Side-chain substitutions in a minibinder against a Maribacter cupin domain

A site built from strands and loops confronts a helical binder with mixed chemistry: backbone groups, charges and nonpolar side chains lie close together, and covering any of them displaces water. Such a site on a cupin type-2 domain-containing protein from Maribacter was the target of an 83-residue minibinder.

Target sequence: MEVLNKPELMHLQIGDSMKILQVAGSAGMRIPHHYCSHEAVIVVNEGLAVLTMPDSEQLLGAGDSFVIPAKKEHTLKIKKDFKALAIMAVDSEINFI

Starting binder sequence: SEEDELKVGLVYSAFSSAKGLSPDKQQLIITEFLKYGKFFKRRVGSEKYEELRRAADRFAASKSPADREEMMKVLEEIIELLQ

Here is the predicted structure of the unmutated complex.
């Protein structure tokens, strides 16, 4: 991608039971409010983002990992140019609110 | 709106990355993101949206290379519209 004007969600690999997505974006971007049908593991490769859920905030930086609960609404606000893996069940679905 | 533009960007990158996946995985991604229906139809038009849905359904039923090619052709057209 030349210049990131919008956040990216890329499918890197889809296995028989699990899939790996890459979430990326520049400082100031955000992933809009959503939830996933299944748990998702986020593993941060670069940057910094704030994961906001109804009653909590989690700061996620390079090297951090976190398990986002199934069906839990959240948004991700990118503070520093960000790249992370999102790992989830292959039949996981993203629901934007 | 700003929210819609963010969703378009996510769908664009997800569909673009699907081109490198196996046929069954391509169909799964297409089906998942078609659930964004209303805003998606507004961006690409109802005819193109339904064309993709039908093409994905045909491939899911047949598993034939020709149906896969048609599904991916329609997907490419949609990717261009989402740019």
């Amino acid at each position: 991608m030349e210049v990131l004007n919008k956040p990216e969600l890329m499918h890197l690999q889809i296995g028989d039971s699990m899939k790996i997505l890459q979430v990326a974006g520049s400082a100031g971007m955000r992933i809009p409010h959503h939830y996933c049908s299944h748990e998702a593991v986020i593993v941060v490769n670069e940057g910094l983002a704030v994961l906001t859920m109804p009653d909590s905030e989690q700061l996620l930086g390079a090297g951090d990992s976190f398990v986002i609960p199934a069906k839990k609404e959240h948004t991700l606000k990118i503070k520093k140019d960000f790249k992370a893996l999102a790992i989830m069940a292959v039949d996981s679905e993203i629901n934007f609110i | 709106s700003e929210e819609d533009e963010l969703k378009v960007g996510l769908v664009y990158s997800a569909f673009s990355s699907a081109k490198g996946l196996s046929p069954d995985k391509q169909q799964l991604i297409i089906t998942e993101f078609l659930k964004y229906g209303k805003f998606f139809k507004r961006r690409v038009g109802s005819e193109k949206y339904e064309e993709l849905r039908r093409a994905a359904d045909r491939f899911a039923a047949s598993k034939s290379p020709a149906d896969r090619e048609e599904m991916m052709k329609v997907l490419e057209e949609i990717i261009e519209l989402l740019q």

Binding was never measured, and all structures and outcomes described here were computed predictions. Each mutant was made from, and compared with, the best design so far, called the baseline. Residues belong to the binder unless marked as the target's.

Carrying I29D, the binder was predicted to bind worse than the baseline. I29, in helix 2, had rested against target H11 and I14. The mutant could not be placed reliably, but a short, charged aspartate probably made a poor replacement for that nonpolar packing.

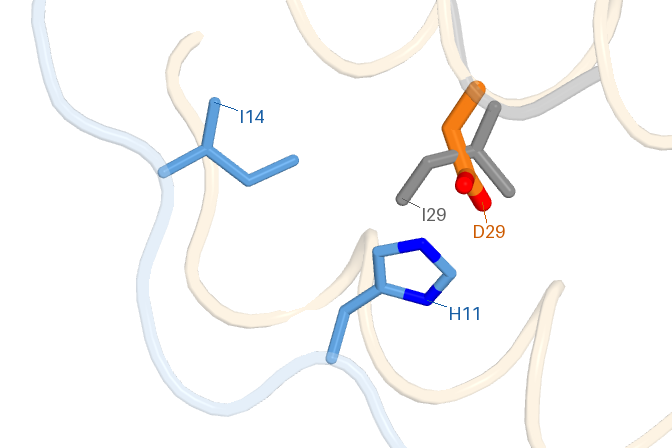
I29D overlaid on the baseline pose near target H11 and I14, with the old side chain gray, the new one orange and target residues blue. Throughout, dashed lines are the polar contacts of just the one model drawn; the text follows the consensus of the predictions, so the two can differ.

E32Q was a large predicted gain for binding and entered the baseline. In helix 2, a salt bridge to target K19 became a hydrogen bond, and bonding to the target backbone moved from I94 to V90 and S92. Y36 also lost its bond to target I94. Unlike glutamate, glutamine can donate hydrogen bonds, which may have suited the carbonyls of this target loop.

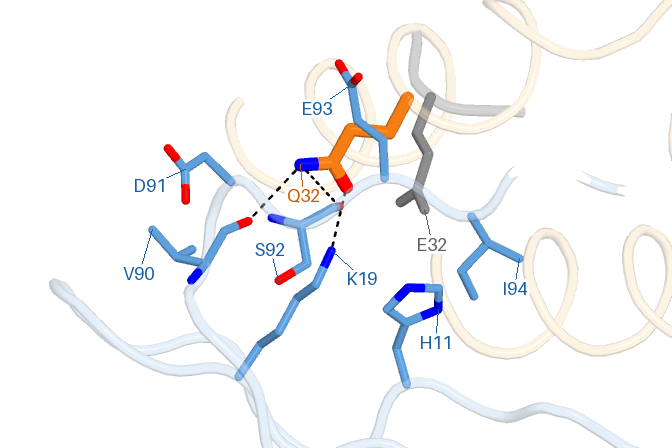
E32Q with target K19, V90, S92, E93 and I94.

With K7A, the binder was expected to bind far less tightly. This helix 1 position still touched target F96 but no longer reached target P32 or bonded to the backbone of target I97. The reach of lysine apparently mattered in this background.

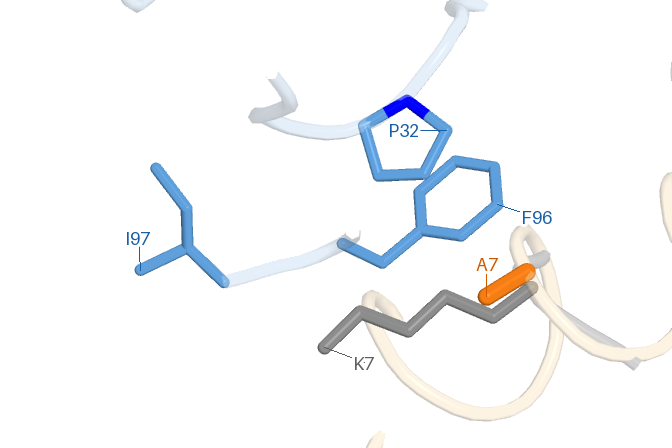
K7A with target P32, F96 and I97.

Tighter binding was computed for L21F, which was carried forward. Leucine in this loop had contacted only target I14, whereas phenylalanine lay along target H11, L12, Q13 and I14, and S17 gained a hydrogen bond to target H11. The broad ring probably covered the strand more fully.

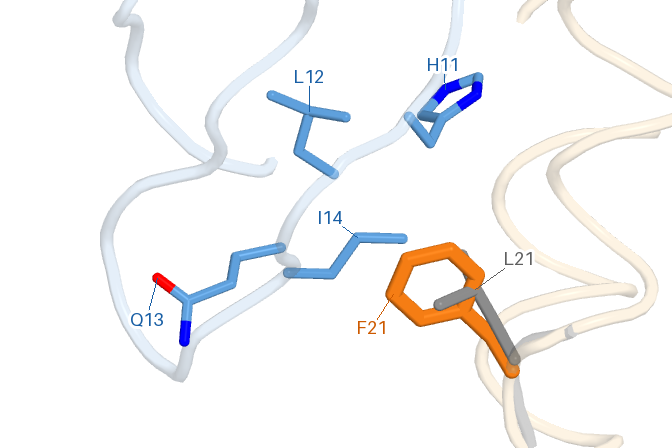
L21F with target H11, L12, Q13 and I14.

Given L10Y+S17I+F21E+K25M, the mutant was expected to fall far short of the baseline in binding. Its placement was too uncertain to assign contacts. L10 had nestled among target residues including P7, I31 and F96, where tyrosine may have been too bulky. The other substitutions removed a hydroxyl, a ring and a positive charge along target M10 to I14, so no single cause could be identified.

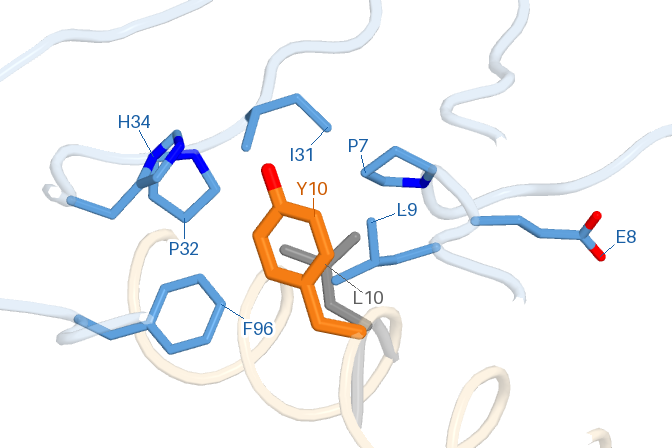
L10Y overlaid on the baseline pose near target P7, L9, I31, P32 and F96.

Carrying F21T, the binder was modelled as binding worse than the baseline. Threonine only grazed target I14, and S17 lost the bond to target H11 that had arrived with phenylalanine. This supported the inference that position 21 benefited from a large nonpolar surface.

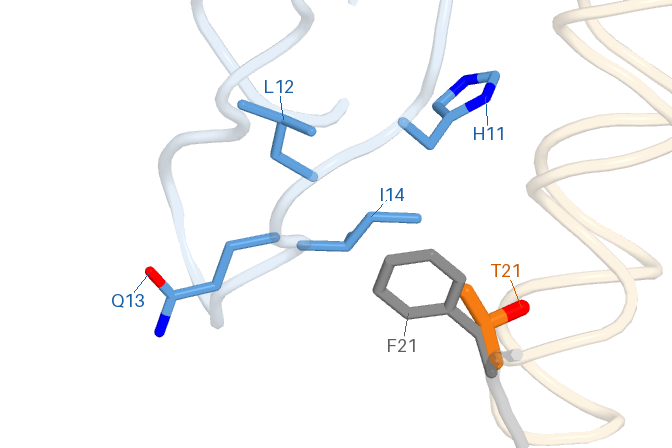
F21T with target H11, L12, Q13 and I14.

A18I+Y36Q+R68N+E69A was a predicted gain for binding and became the baseline. I18 added packing between helix 1 and target H11, although F33 lost contact with target L9 and H11. Loop residue Q36 stayed against target N95 and exchanged the tyrosine's hydrogen bond to target E93 for one to the backbone of target F96. Positions 68 and 69, in helix 5, made no persistent contact, leaving A18I and Y36Q as likelier but unproven contributors.

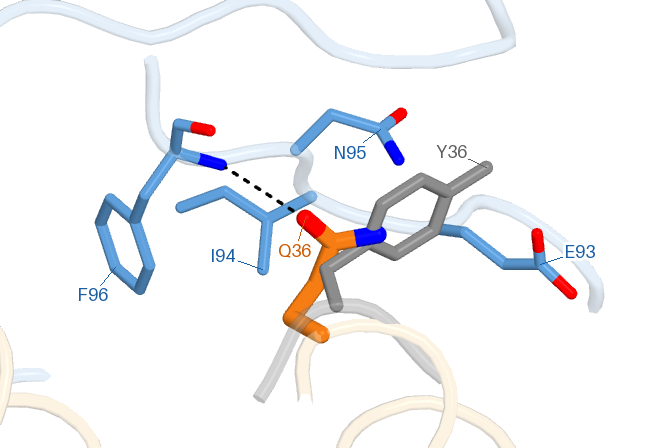
Y36Q with target E93, I94, N95 and F96.

With I29E, the binder was expected to bind less tightly. Glutamate formed a hydrogen bond to target H11 and a salt bridge to target K19, but gave up packing against target I14, while Q32 lost its bond to target V90. As with aspartate, the cost of stripping water from a carboxylate may have outweighed any polar gains.

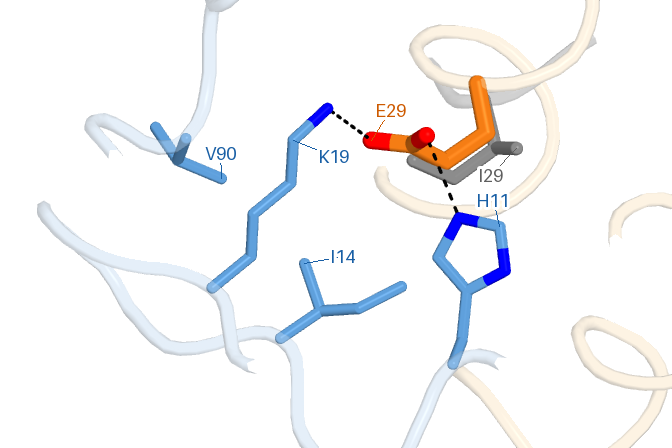
I29E with target H11, I14, K19 and V90.

Much weaker binding was computed for E3Y+L6W+S13V+A14F. Within helix 1, position 3 lost its salt bridge to target R30, and positions 13 and 14 lost their hydrogen bonds to the backbone of target L9. Although W6 touched more of the target than leucine had, the combined bulk may have disturbed the close fit of helix against strand.

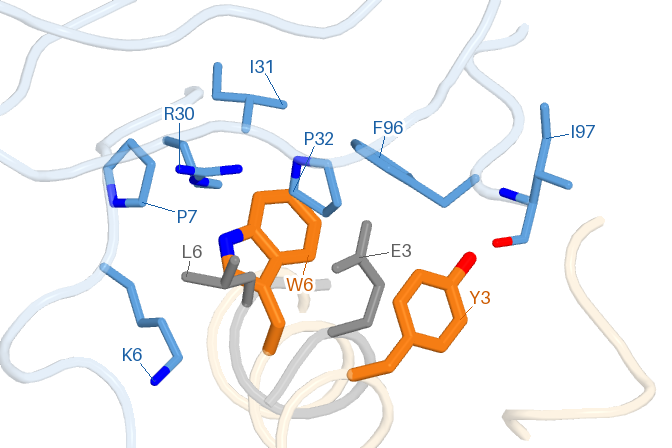
L6W and E3Y with target P7, R30, P32, F96 and I97.

Given E3Y+F21M+Q36R+F39I, the mutant was expected to fall short of the baseline in binding. R36 gained a salt bridge to target E93, but Y3 replaced the one to target R30 with a hydrogen bond. M21 missed target L12 and Q13, and position 39, in helix 3, no longer reached target F96. Any of these losses could have contributed.

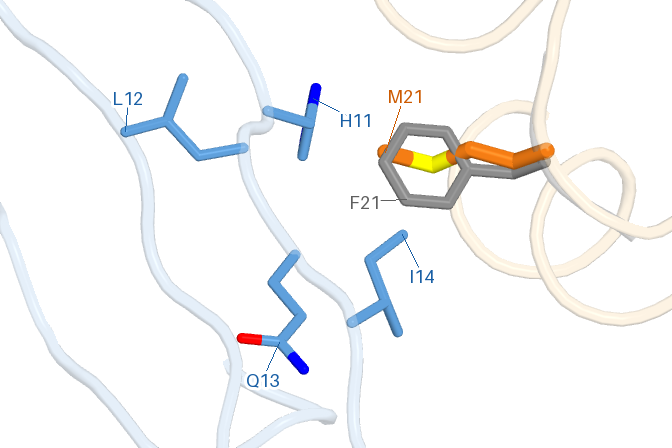
F21M with target H11, L12, Q13 and I14.

Carrying K25Y+I29L+K35R+F39V, the binder was predicted to bind far worse than the baseline. In helix 2, Y25 bonded to target K19 instead of the backbone of target I14, L29 lost contact with target I14, and R35 preserved the salt bridge to target E93. V39 did not reach target F96. Poorer engagement of target I14 and F96 was a plausible joint cause.

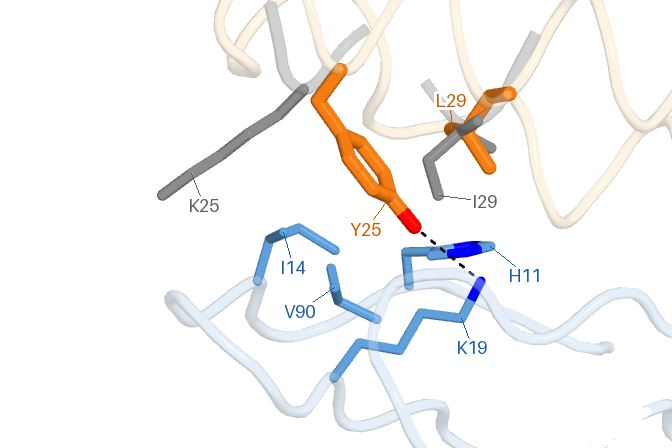
K25Y and I29L with target H11, I14, K19 and V90.

K7A, repeated on the newer baseline, was a large predicted loss for binding. The bond to the backbone of target I97 again disappeared, and farther along helix 1, S17 and I18 stopped packing against target H11, suggesting a shift of the helix.

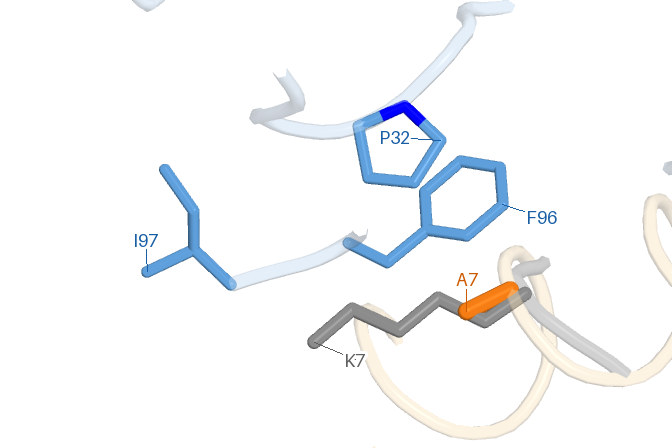
K7A with target P32, F96 and I97.

With E5R+L10I+A14S+I18Y, the binder was expected to bind much less tightly. I10 retained most of the leucine's contacts and S14 kept the backbone hydrogen bonds, while R5 lost only a marginal contact with target K6. Both Y18 and S17 failed to pack against target H11, which may have mattered more, though the substitutions were not separated.

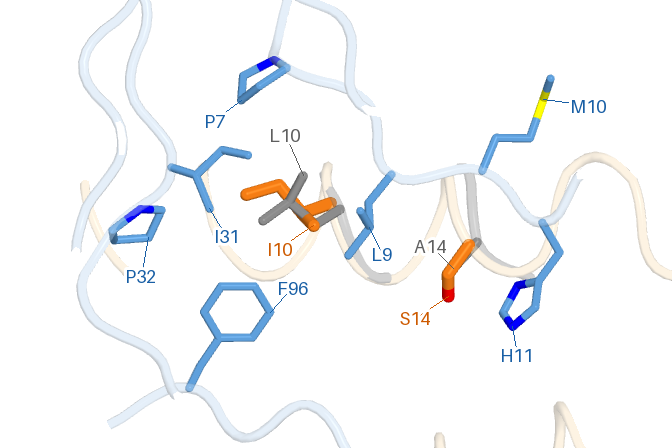
L10I and A14S with target P7, L9, H11, I31 and F96.

Essentially unaltered binding was computed for E76D, and the baseline was retained. Neither acid at this helix 5 position made lasting contact with the target, consistent with a conservative change outside the interface.

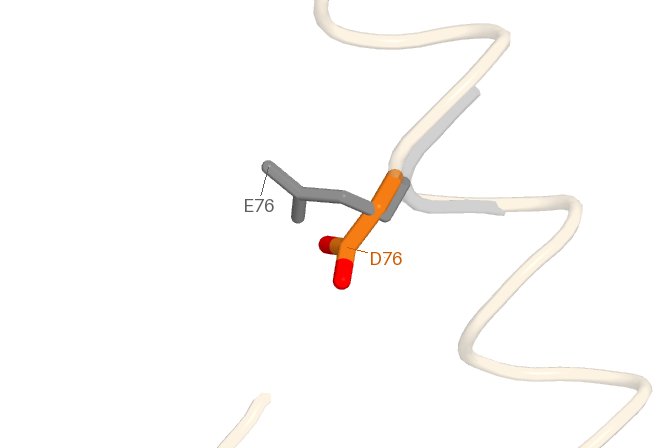
E76D, with no target residue near enough to be drawn.

Given K35W, the mutant was expected to fall far below the baseline in binding. Tryptophan packed against and hydrogen-bonded to target E93, but could not reproduce the lysine's salt bridge. E2 also lost its salt bridge to target R30, and S17 loosened its hold on target H11, so both charge and overall seating may have been involved.

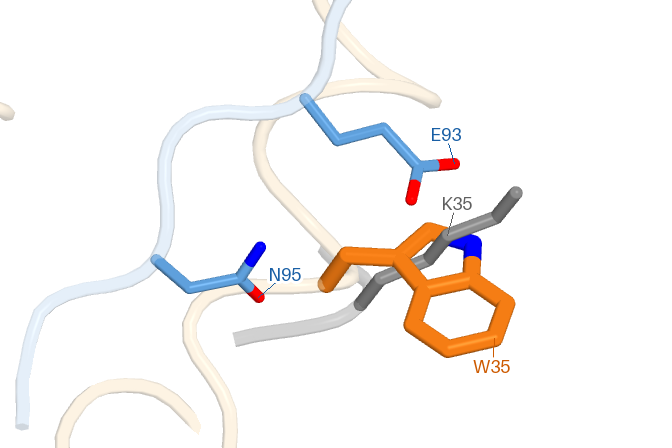
K35W with target E93 and N95.

Carrying K7A+V8A+G37P+L81I, the binder was predicted to bind better than the baseline, and all four substitutions were kept. A7 again touched only target F96, and positions 8, 37 and 81 had no stable target contacts. Elsewhere, V11 gained packing against target F96 and Q32 against target D91, while F21 lost target L12. Since K7A alone had twice been strongly unfavorable, its partners presumably compensated, perhaps through proline stiffening the start of helix 3. The contacts did not establish how.

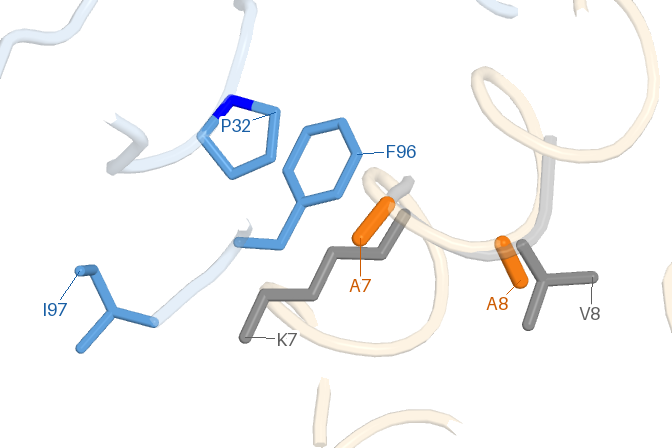
K7A and V8A with target P32, F96 and I97.

This mutant was the best design overall, with far better predicted binding than the start. It combined K7A+V8A+A18I+L21F+E32Q+Y36Q+G37P+R68N+E69A+L81I, and its interface was modelled with confidence.

Final binder sequence: SEEDELAAGLVYSAFSSIKGFSPDKQQLIITQFLKQPKFFKRRVGSEKYEELRRAADRFAASKSPADNAEMMKVLEEIIEILQ

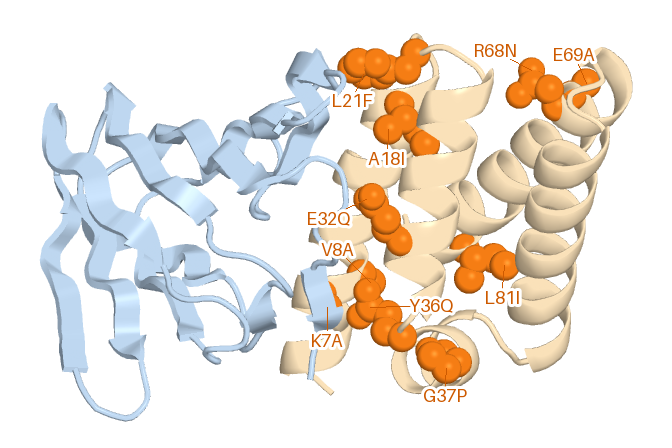
The final complex, with the target pale blue, the binder pale orange and side chains that differ from the start as orange spheres.

For this target, the predictions most clearly favored a neutral amide at position 32, facing target K19 and V90, and an aromatic ring at position 21, along target H11 to I14. Single substitutions also supported nonpolar isoleucine at position 29 and a positive charge at position 35, opposite target E93. Less directly, the combined mutants favored an acid at position 3 near target R30, leucines at 6 and 10, small residues at 13, 14 and 17 for hydrogen bonding to the strand, and I18, K25 and Q36.

The predictions argued against acids at position 29, a small polar residue at 21, tryptophan at 35, and several bulky additions at once on the binding face of helix 1. They also disfavored shortening K7 by itself, since alanine there was tolerated only alongside other substitutions.